# Mutating a nanobody against a Ruegeria STAS domain

The surface this nanobody covers is a largely helical patch on a STAS domain-containing protein from Ruegeria. Leucine, valine, methionine and phenylalanine side chains lie there among serines and arginines. All structures and binding effects described here are computed, and none has been measured.

Target sequence: MEINVIQHDGYAQLVVTGRIDSSTAPQFEGALIGQLDGATTSTLVDMTAVDFVSSAGLRVFLMGAKKVKGTAAQMILCAMNDNIRNVFKMSGFDRILSIADSLEDGVGQVSS

Starting nanobody: EVQLVESGGGLVQAGGSLRLSCVASGIPFESHLLAWYRQPPGNERDWVATILGTFTRYADSVKGRFTVSRDNAKNTLYLQMNSLEPEDTATYYCWDNDHQIWGQGTLVTVSS

Predicted starting complex, target first:
């Protein structure tokens, strides 16, 4: 699993590649929570190249949602493939998390 | 070897109850995203219920009648089915998202 942070004017883009599972979740948690902790700008989690999310990965996203709760900053996930969308829908996490269909839509949401 | 084995299916009258079990071997599933699906005769496999930790979610067609639960000490997932209707007739499968595996299924037949 690779994680790259791209700093933009007004938001950060967290590009995740590969699998978010029990073996990689600690690395993903460190990167996501480190970006969100004390953040004054929003974070866009780019899921374009993510091909698997386990229960461990879902818990990291929930921790991220808690970090931004009650702040001006947002955490938005975007560009999930159909398999990943189904995991979030089946778990009901699509109702807890902010999800955009595409990278472009996600950028629009964090920039407004 | 990682396996899921469903049991508890059978013939039941409309209005009756059944409890299905899914026993996991070779996997600790206490933290996994687990689900029940069902396949009515001649139809596709439909999602029924999901459990992750204490979080549960149900298909609209079974909400209020079915309860998903688990016993981590026994590595067992349960589906309590109450107020059964003929439309509940199907083969019921358990699914472990984290290992991407299905059980073999257990048949439930609800007579009118």
């Amino acid at each position: 699993m690779e994680i790259n942070v791209i700093q933009h004017d007004g938001y950060a883009q967290l590009v995740v590649t590969g699998r978010i599972d029990s073996s990689t979740a600690p690395q993903f948690e460190g990167a996501l929570i480190g970006q969100l902790d004390g953040a004054t700008t929003s974070t866009l989690v780019d899921m374009t190249a993510v091909d698997f999310v386990s229960s461990a990965g879902l818990r990291v996203f929930l921790m991220g949602a808690k970090k931004v709760k009650g702040t001006a900053a947002q955490m938005i996930l975007c560009a999930m493939n159909d398999n990943i969308r189904n995991v979030f829908k089946m778990s009901g996490f699509d109702r807890i998390l902010s999800i955009a269909d595409s990278l472009e839509d996600g950028v629009g949401q964090v920039s407004s | 070897e990682v396996q899921l084995v469903e049991s508890g299916g059978g013939l039941v009258q409309a209005g009756g109850s059944l409890r299905l079990s899914c026993v996991a071997s070779g996997i600790p599933f206490e933290s996994h995203l687990l689900a029940w699906y069902r396949q009515p005769p001649g139809n596709e496999r439909d999602w029924v219920a999901t459990i992750l930790g204490t979080f549960t979610r149900y298909a609209d067609s079974v909400k209020g009648r079915f309860t998903v639960s688990r016993d981590n000490a026994k590595n067992t997932l349960y589906l309590q089915m109450n107020s059964l209707e003929p439309e509940d007739t199907a083969t019921y499968y358990c699914w472990d998202n984290d290992h991407q595996i299905w059980g073999q299924g257990t048949l439930v037949t609800v007579s009118s």

Residues are numbered sequentially along each chain, without an antibody numbering scheme. Every mutation is in the nanobody, and each candidate is compared with the parent sequence, meaning the best design so far.

At the start, the nanobody's L33, Y37, W47, T50, W95 and N97 gather around the target's M90. Its S31 and D98 hydrogen-bond to the target's S55, while its L52 rests against the target's F93.

## L33F

L33, in CDR1, lies against the target's M90 and S91. With phenylalanine there, the candidate is predicted to bind more weakly. Its placement on the target is too uncertain to read contacts from, so crowding by the larger ring is only a possibility.

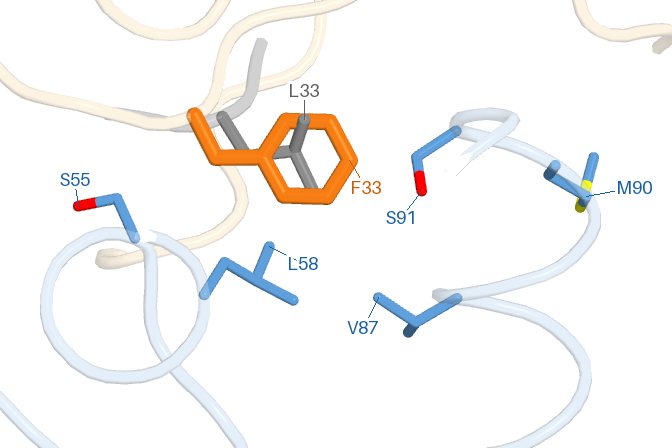
L33F near the target's M90 and S91, with the old side chain in gray, the new one in orange and target residues in blue. Each close-up shows one of several predicted models, with close polar atoms joined by dashes; only those that persist from model to model count as bonds in the text.

## L33S and D98I

This candidate replaces the same leucine with serine and changes D98 in CDR3, which touches the target's S54 and hydrogen-bonds to the backbone and side chain of its S55. The pair is expected to reduce affinity sharply. Again no reliable binding arrangement emerges. Isoleucine cannot make aspartate's side-chain hydrogen bonds, and serine offers little nonpolar surface, so either change could be responsible.

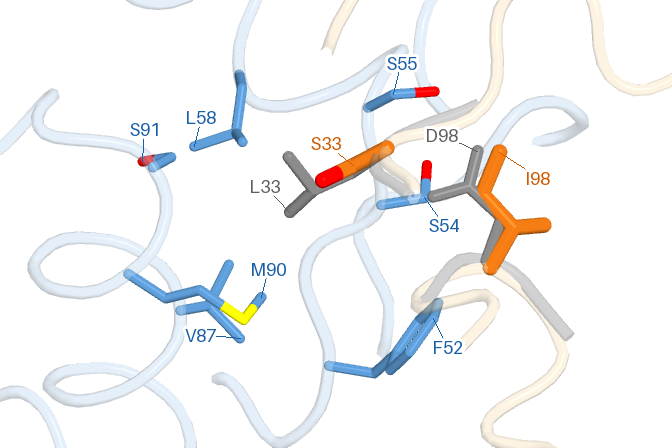
L33S and D98I, laid onto the parent's pose, near the target's S54, S55, M90 and S91.

## H32E and N97L

H32, in CDR1, only grazes the target's S55. N97, in CDR3, hydrogen-bonds to the backbone of the target's V53 and touches its M90. The double mutant is predicted to bind more tightly and becomes the parent sequence.

E32 stays at the margin, while L97 trades the hydrogen bond for contact with the target's S54, L58 and V87. Nearby, the nanobody's L33 takes over from S31 in making a backbone hydrogen bond to the target's S55. Covering nonpolar surface with leucine is a plausible benefit, although the two mutations are not separated.

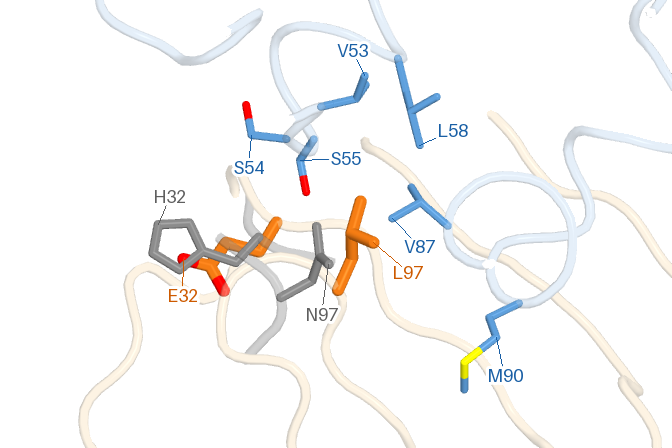
H32E and N97L with the target's V53, S54, S55, L58 and V87.

## F55S

The nanobody's F55, in CDR2, nestles against the target's L62, F93 and I96. Serine in its place is expected to reduce affinity. It just brushes the target's L62 and K66, probably leaving bare a hydrophobic patch that the ring covers well.

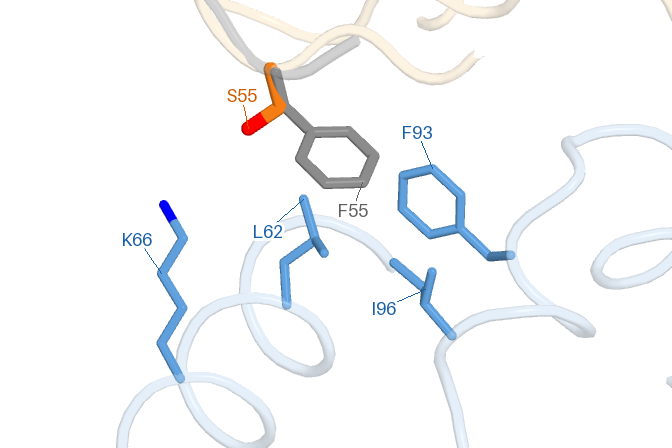
F55S with the target's L62, K66, F93 and I96.

## W95R and L97H

Both positions are in CDR3, where W95 leans on the target's M90 and L97 meets its S54, L58 and V87. Weaker binding is predicted for this candidate.

The new arginine finds no lasting partner. Histidine reaches the target's F52, S54 and V87 and hydrogen-bonds to the V53 backbone, but misses L58. Giving up nonpolar contact at both positions may outweigh that bond, though the cost cannot be divided between them.

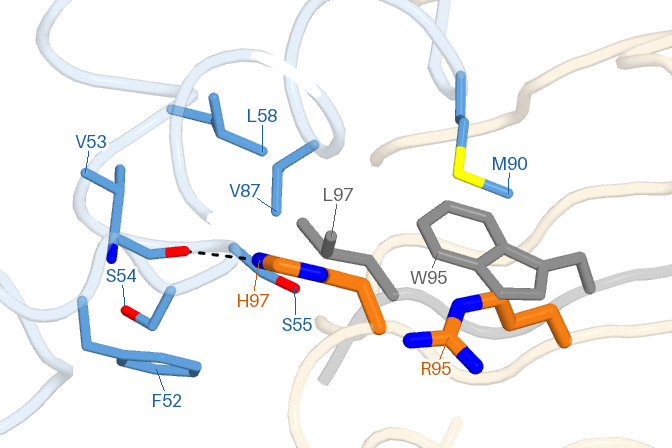
W95R and L97H with the target's F52, V53, L58, V87 and M90.

## L52E

L52, in CDR2, sits against the target's L58 and R59. With glutamate here, the nanobody is predicted to bind much more weakly. E52 forms a salt bridge with the target's R59 but loses contact with L58. Charged groups are costly to pull out of water, and this ion pair apparently cannot repay that cost and the lost hydrophobic fit.

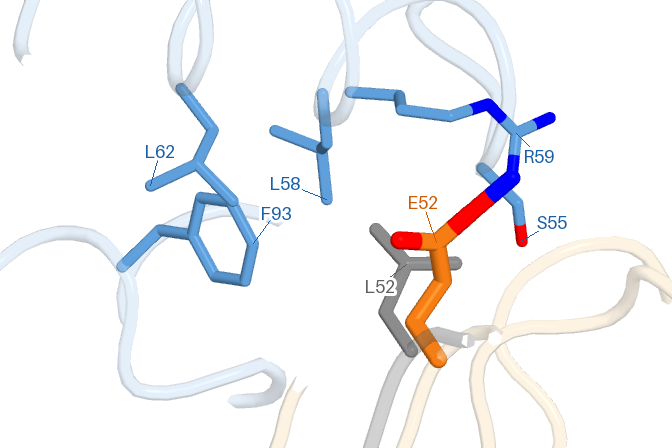
L52E with the target's L58, R59 and F93.

## Q100M

Q100, in CDR3, makes only glancing contact with the target's V87. Methionine leaves predicted affinity essentially unchanged and is not carried forward. It merely skims the target's N86, suggesting that this position is too peripheral for a more hydrophobic side chain to help.

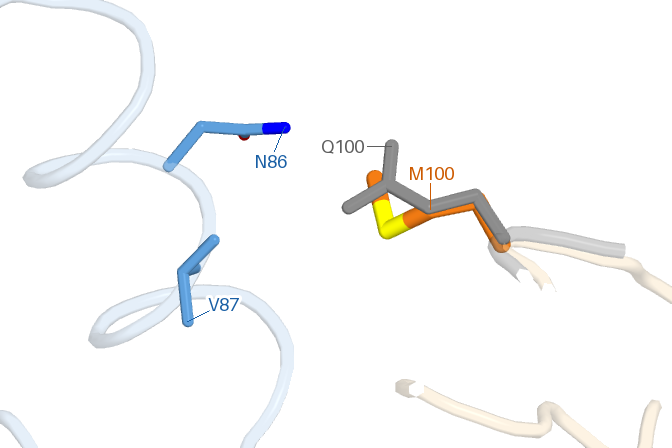
Q100M with the target's N86 and V87.

## L33F and T50V

In the current parent, L33 touches the target's S91 and F93, and its backbone hydrogen-bonds to the target's S55. T50, in CDR2, contacts the target's S91 and hydrogen-bonds to that residue's backbone. Together, the mutations are expected to reduce affinity.

F33 keeps the existing contacts and spreads onto the target's S55 and L58. Valine, shaped like threonine but lacking its hydroxyl, loses the hydrogen bond and scarcely reaches S91. That loss may matter, but L33F alone is also unfavorable in the starting design, so valine cannot take all the blame.

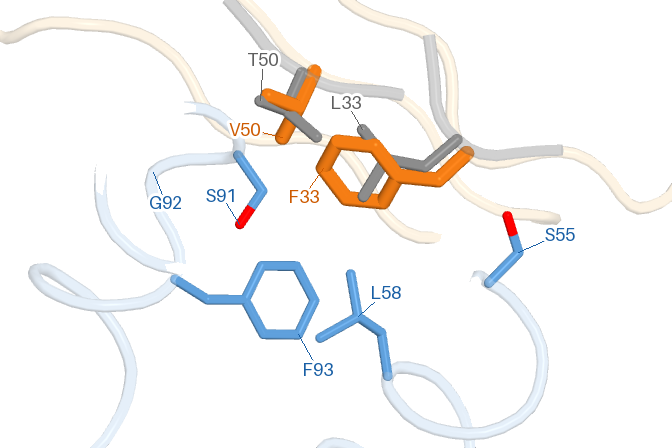
L33F and T50V with the target's S55, L58, S91 and F93.

## L97R

L97 rests among the target's S54, L58 and V87. A large drop in affinity is predicted when arginine replaces it. R97 hydrogen-bonds to the backbone of the target's V53 and still touches S54 and V87, but not L58. The nanobody's S31 also loses its backbone bond to the target's R59. A long, charged side chain likely suits this mostly nonpolar spot poorly.

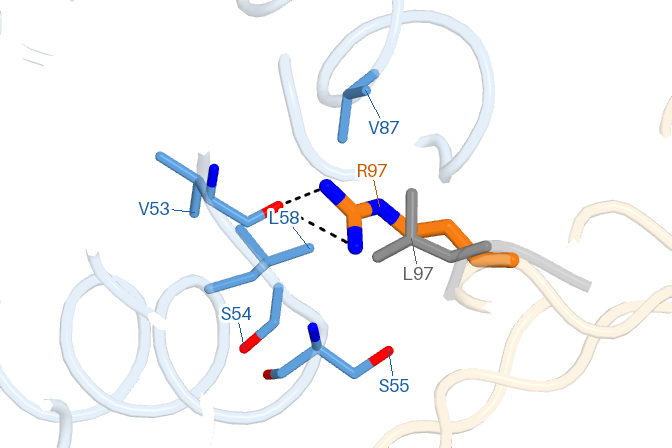
L97R with the target's V53, S54, L58 and V87.

## L97G

Glycine removes the side chain that meets the target's S54, L58 and V87. This candidate is predicted to bind far more weakly. G97 holds no stable contact, and the nanobody's S31, L33 and D98 each lose hydrogen bonding to the target. Leucine may both fill space and steady the neighboring loops, which flexible glycine cannot do.

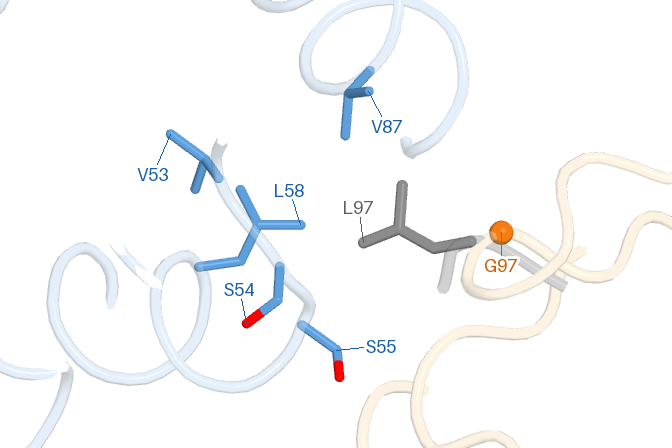
L97G with the target's S54, S55, L58 and V87.

## L33T

L33 contacts the target's S91 and F93 with its side chain and the target's S55 with its backbone. Threonine is expected to enhance affinity, and this candidate becomes the parent sequence.

T33 keeps the backbone hydrogen bond and adds a side-chain bond to the target's S55. Although leucine's packing is gone, the nanobody's T50 and R57 now reach the target's F93. A compact residue seems to supply a polar partner while letting its neighbors close in.

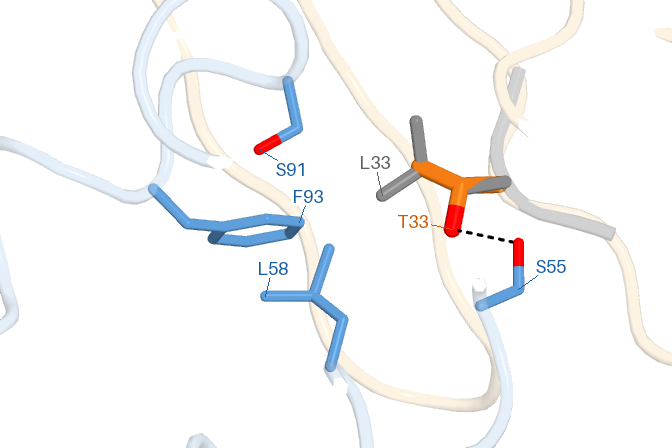
L33T with the target's S55, S91 and F93.

## L97S

In the new parent, L97's main contact is the target's V87. The serine candidate is predicted to bind more weakly. S97 only grazes the target's L58 and V87. The nanobody's T33 and W95 gain contacts, but its F55 leaves the target's F93. Serine is probably too small and polar to replace leucine's hydrophobic cover.

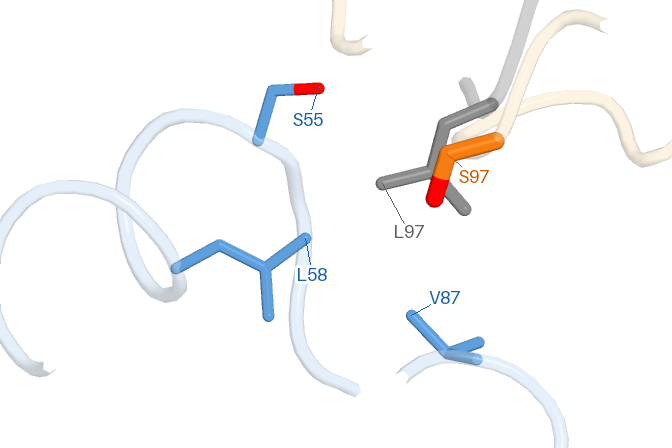
L97S with the target's S55, L58 and V87.

## T33S

T33 hydrogen-bonds to the target's S55 through both backbone and side chain. Removing its methyl group to give serine is expected to reduce affinity greatly.

S33 retains the backbone bond but loses the side-chain bond, and the nanobody's T50 and R57 slip off the target's F93. Gains elsewhere evidently do not compensate. Threonine's branch may hold the hydroxyl in position, so being small and polar appears not to be enough.

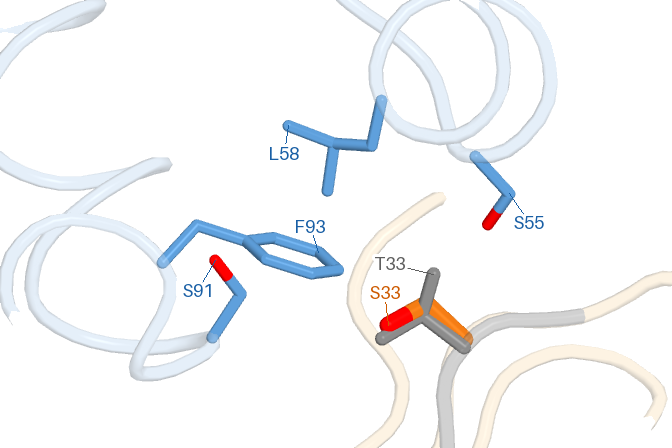
T33S with the target's S55, L58, S91 and F93.

## L52F

The nanobody's L52 now fits among the target's L58, R59 and F93. For phenylalanine, the prediction is much weaker binding.

The ring touches the target's S55 and F93 but leaves L58 and R59. The nanobody's Y37 loses its hydrogen bond to the target's M90 backbone, and T50 switches its bond from the target's S91 backbone to that of M90. The bulkier residue seems to shift the interface. Taken with L52E, this suggests that shape matters here as well as hydrophobicity.

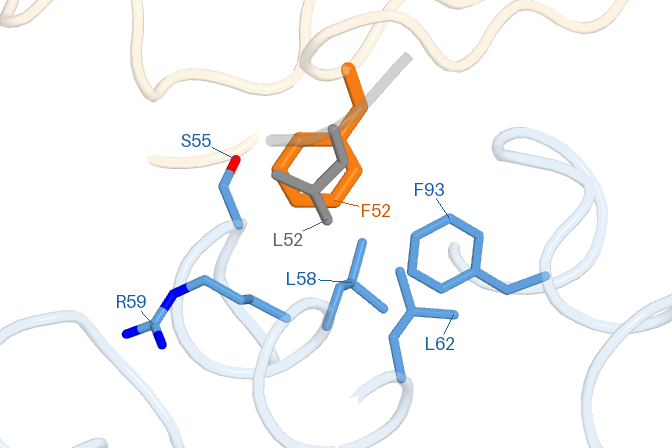
L52F with the target's S55, L58, R59 and F93.

## T50E

T50 hydrogen-bonds to the backbone of the target's S91 and touches S91 and F93. Glutamate is expected to reduce affinity substantially.

E50 keeps only the F93 contact, and the nanobody's Y37, W47 and L52 lose packing against the target's M90, G92 and F93, respectively. A carboxylate cannot donate a hydrogen bond to a backbone carbonyl, and its length and charge probably disturb this close-fitting region.

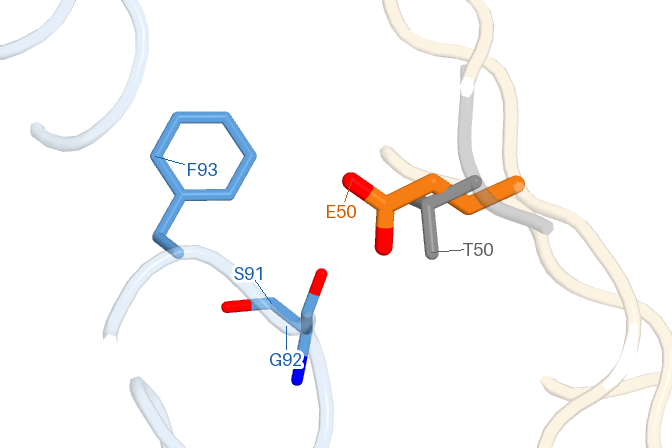
T50E with the target's S91, G92 and F93.

## L97P

Proline replaces the leucine lying against the target's V87. The candidate is predicted to bind much more weakly. P97 makes only faint contact with the target's V87 and S91, and the nanobody's R57 loses the target's F93. Although nonpolar, proline lacks leucine's reach and may bend CDR3 unfavorably.

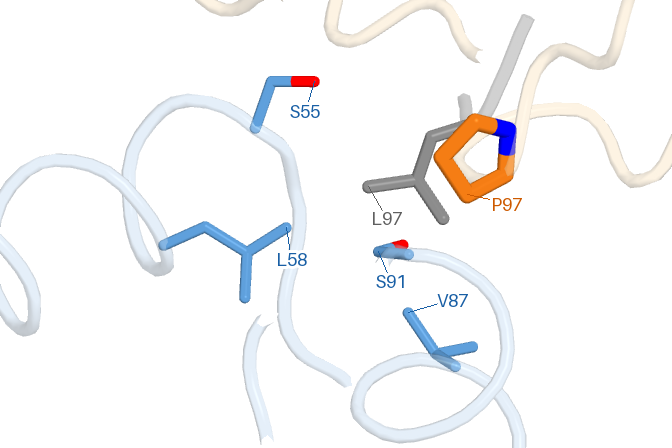
L97P with the target's L58, V87 and S91.

## T50S

Serine trims the methyl group from T50, which touches the target's S91 and F93 and hydrogen-bonds to the S91 backbone. Tighter binding is predicted, and the mutation is kept.

S50 preserves the hydrogen bond and the F93 contact. The nanobody's T33 now reaches the target's F93, and its L97 reaches the target's S91. The hydroxyl, absent from both valine and glutamate, appears to be the useful part, and dropping the methyl may let neighbors settle closer.

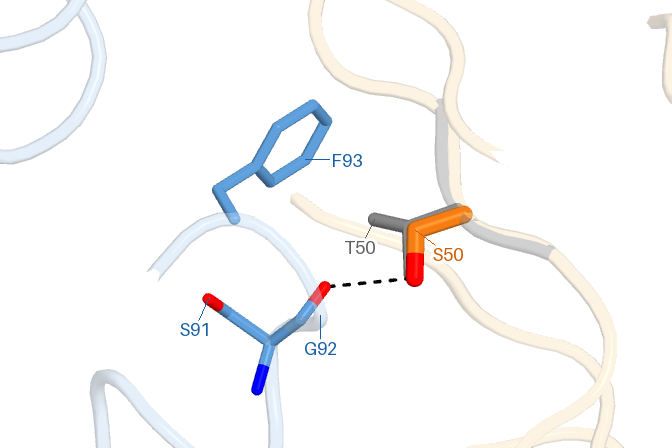
T50S with the target's S91, G92 and F93.

## The resulting nanobody

The best design carries H32E, L33T, T50S and N97L. It is predicted to bind far more tightly than the starting nanobody, and its interface is modelled with confidence.

Final sequence: EVQLVESGGGLVQAGGSLRLSCVASGIPFESETLAWYRQPPGNERDWVASILGTFTRYADSVKGRFTVSRDNAKNTLYLQMNSLEPEDTATYYCWDLDHQIWGQGTLVTVSS

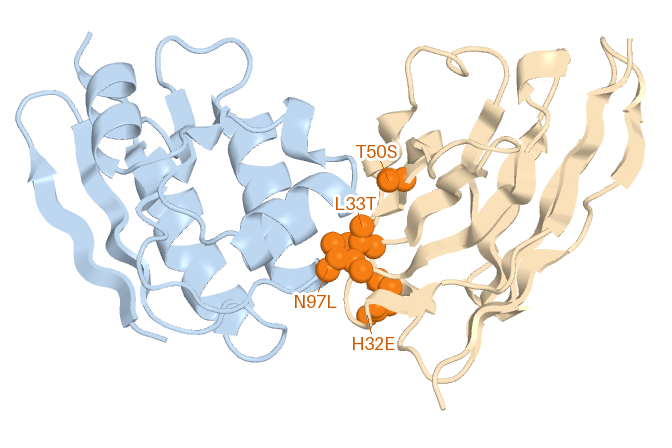
The final complex, with the target in pale blue, the nanobody in pale orange and the side chains that differ from the start as orange spheres.

## What this target wants from a binder

The predictions favor well-fitted hydrophobic side chains over the target's nonpolar surface. These are leucine at nanobody position 52 against the target's L58, R59 and F93, phenylalanine at 55 against its L62, M63 and F93, and leucine at 97 against its S54, V87 and S91.

They also favor small hydroxyl-bearing residues at the center: threonine at 33 for the target's S55, and serine at 50 for its S91 backbone. The two are not interchangeable, since each position prefers its own in the models.

Around these, the nanobody's Y37, W95 and W102 surround the target's M90, W47 and R57 meet its G92, and D98 hydrogen-bonds to its S55. None of these is mutated alone, so their individual worth is uncertain, as is that of E32. Position 100 appears to matter little.

The predictions argue against glutamate at 50 or 52, phenylalanine at 33 or 52, serine at 33 or 55, and arginine, glycine, serine or proline at 97. A new salt bridge or hydrogen bond is not expected to help here when it costs a good hydrophobic fit that neighboring residues cannot make up.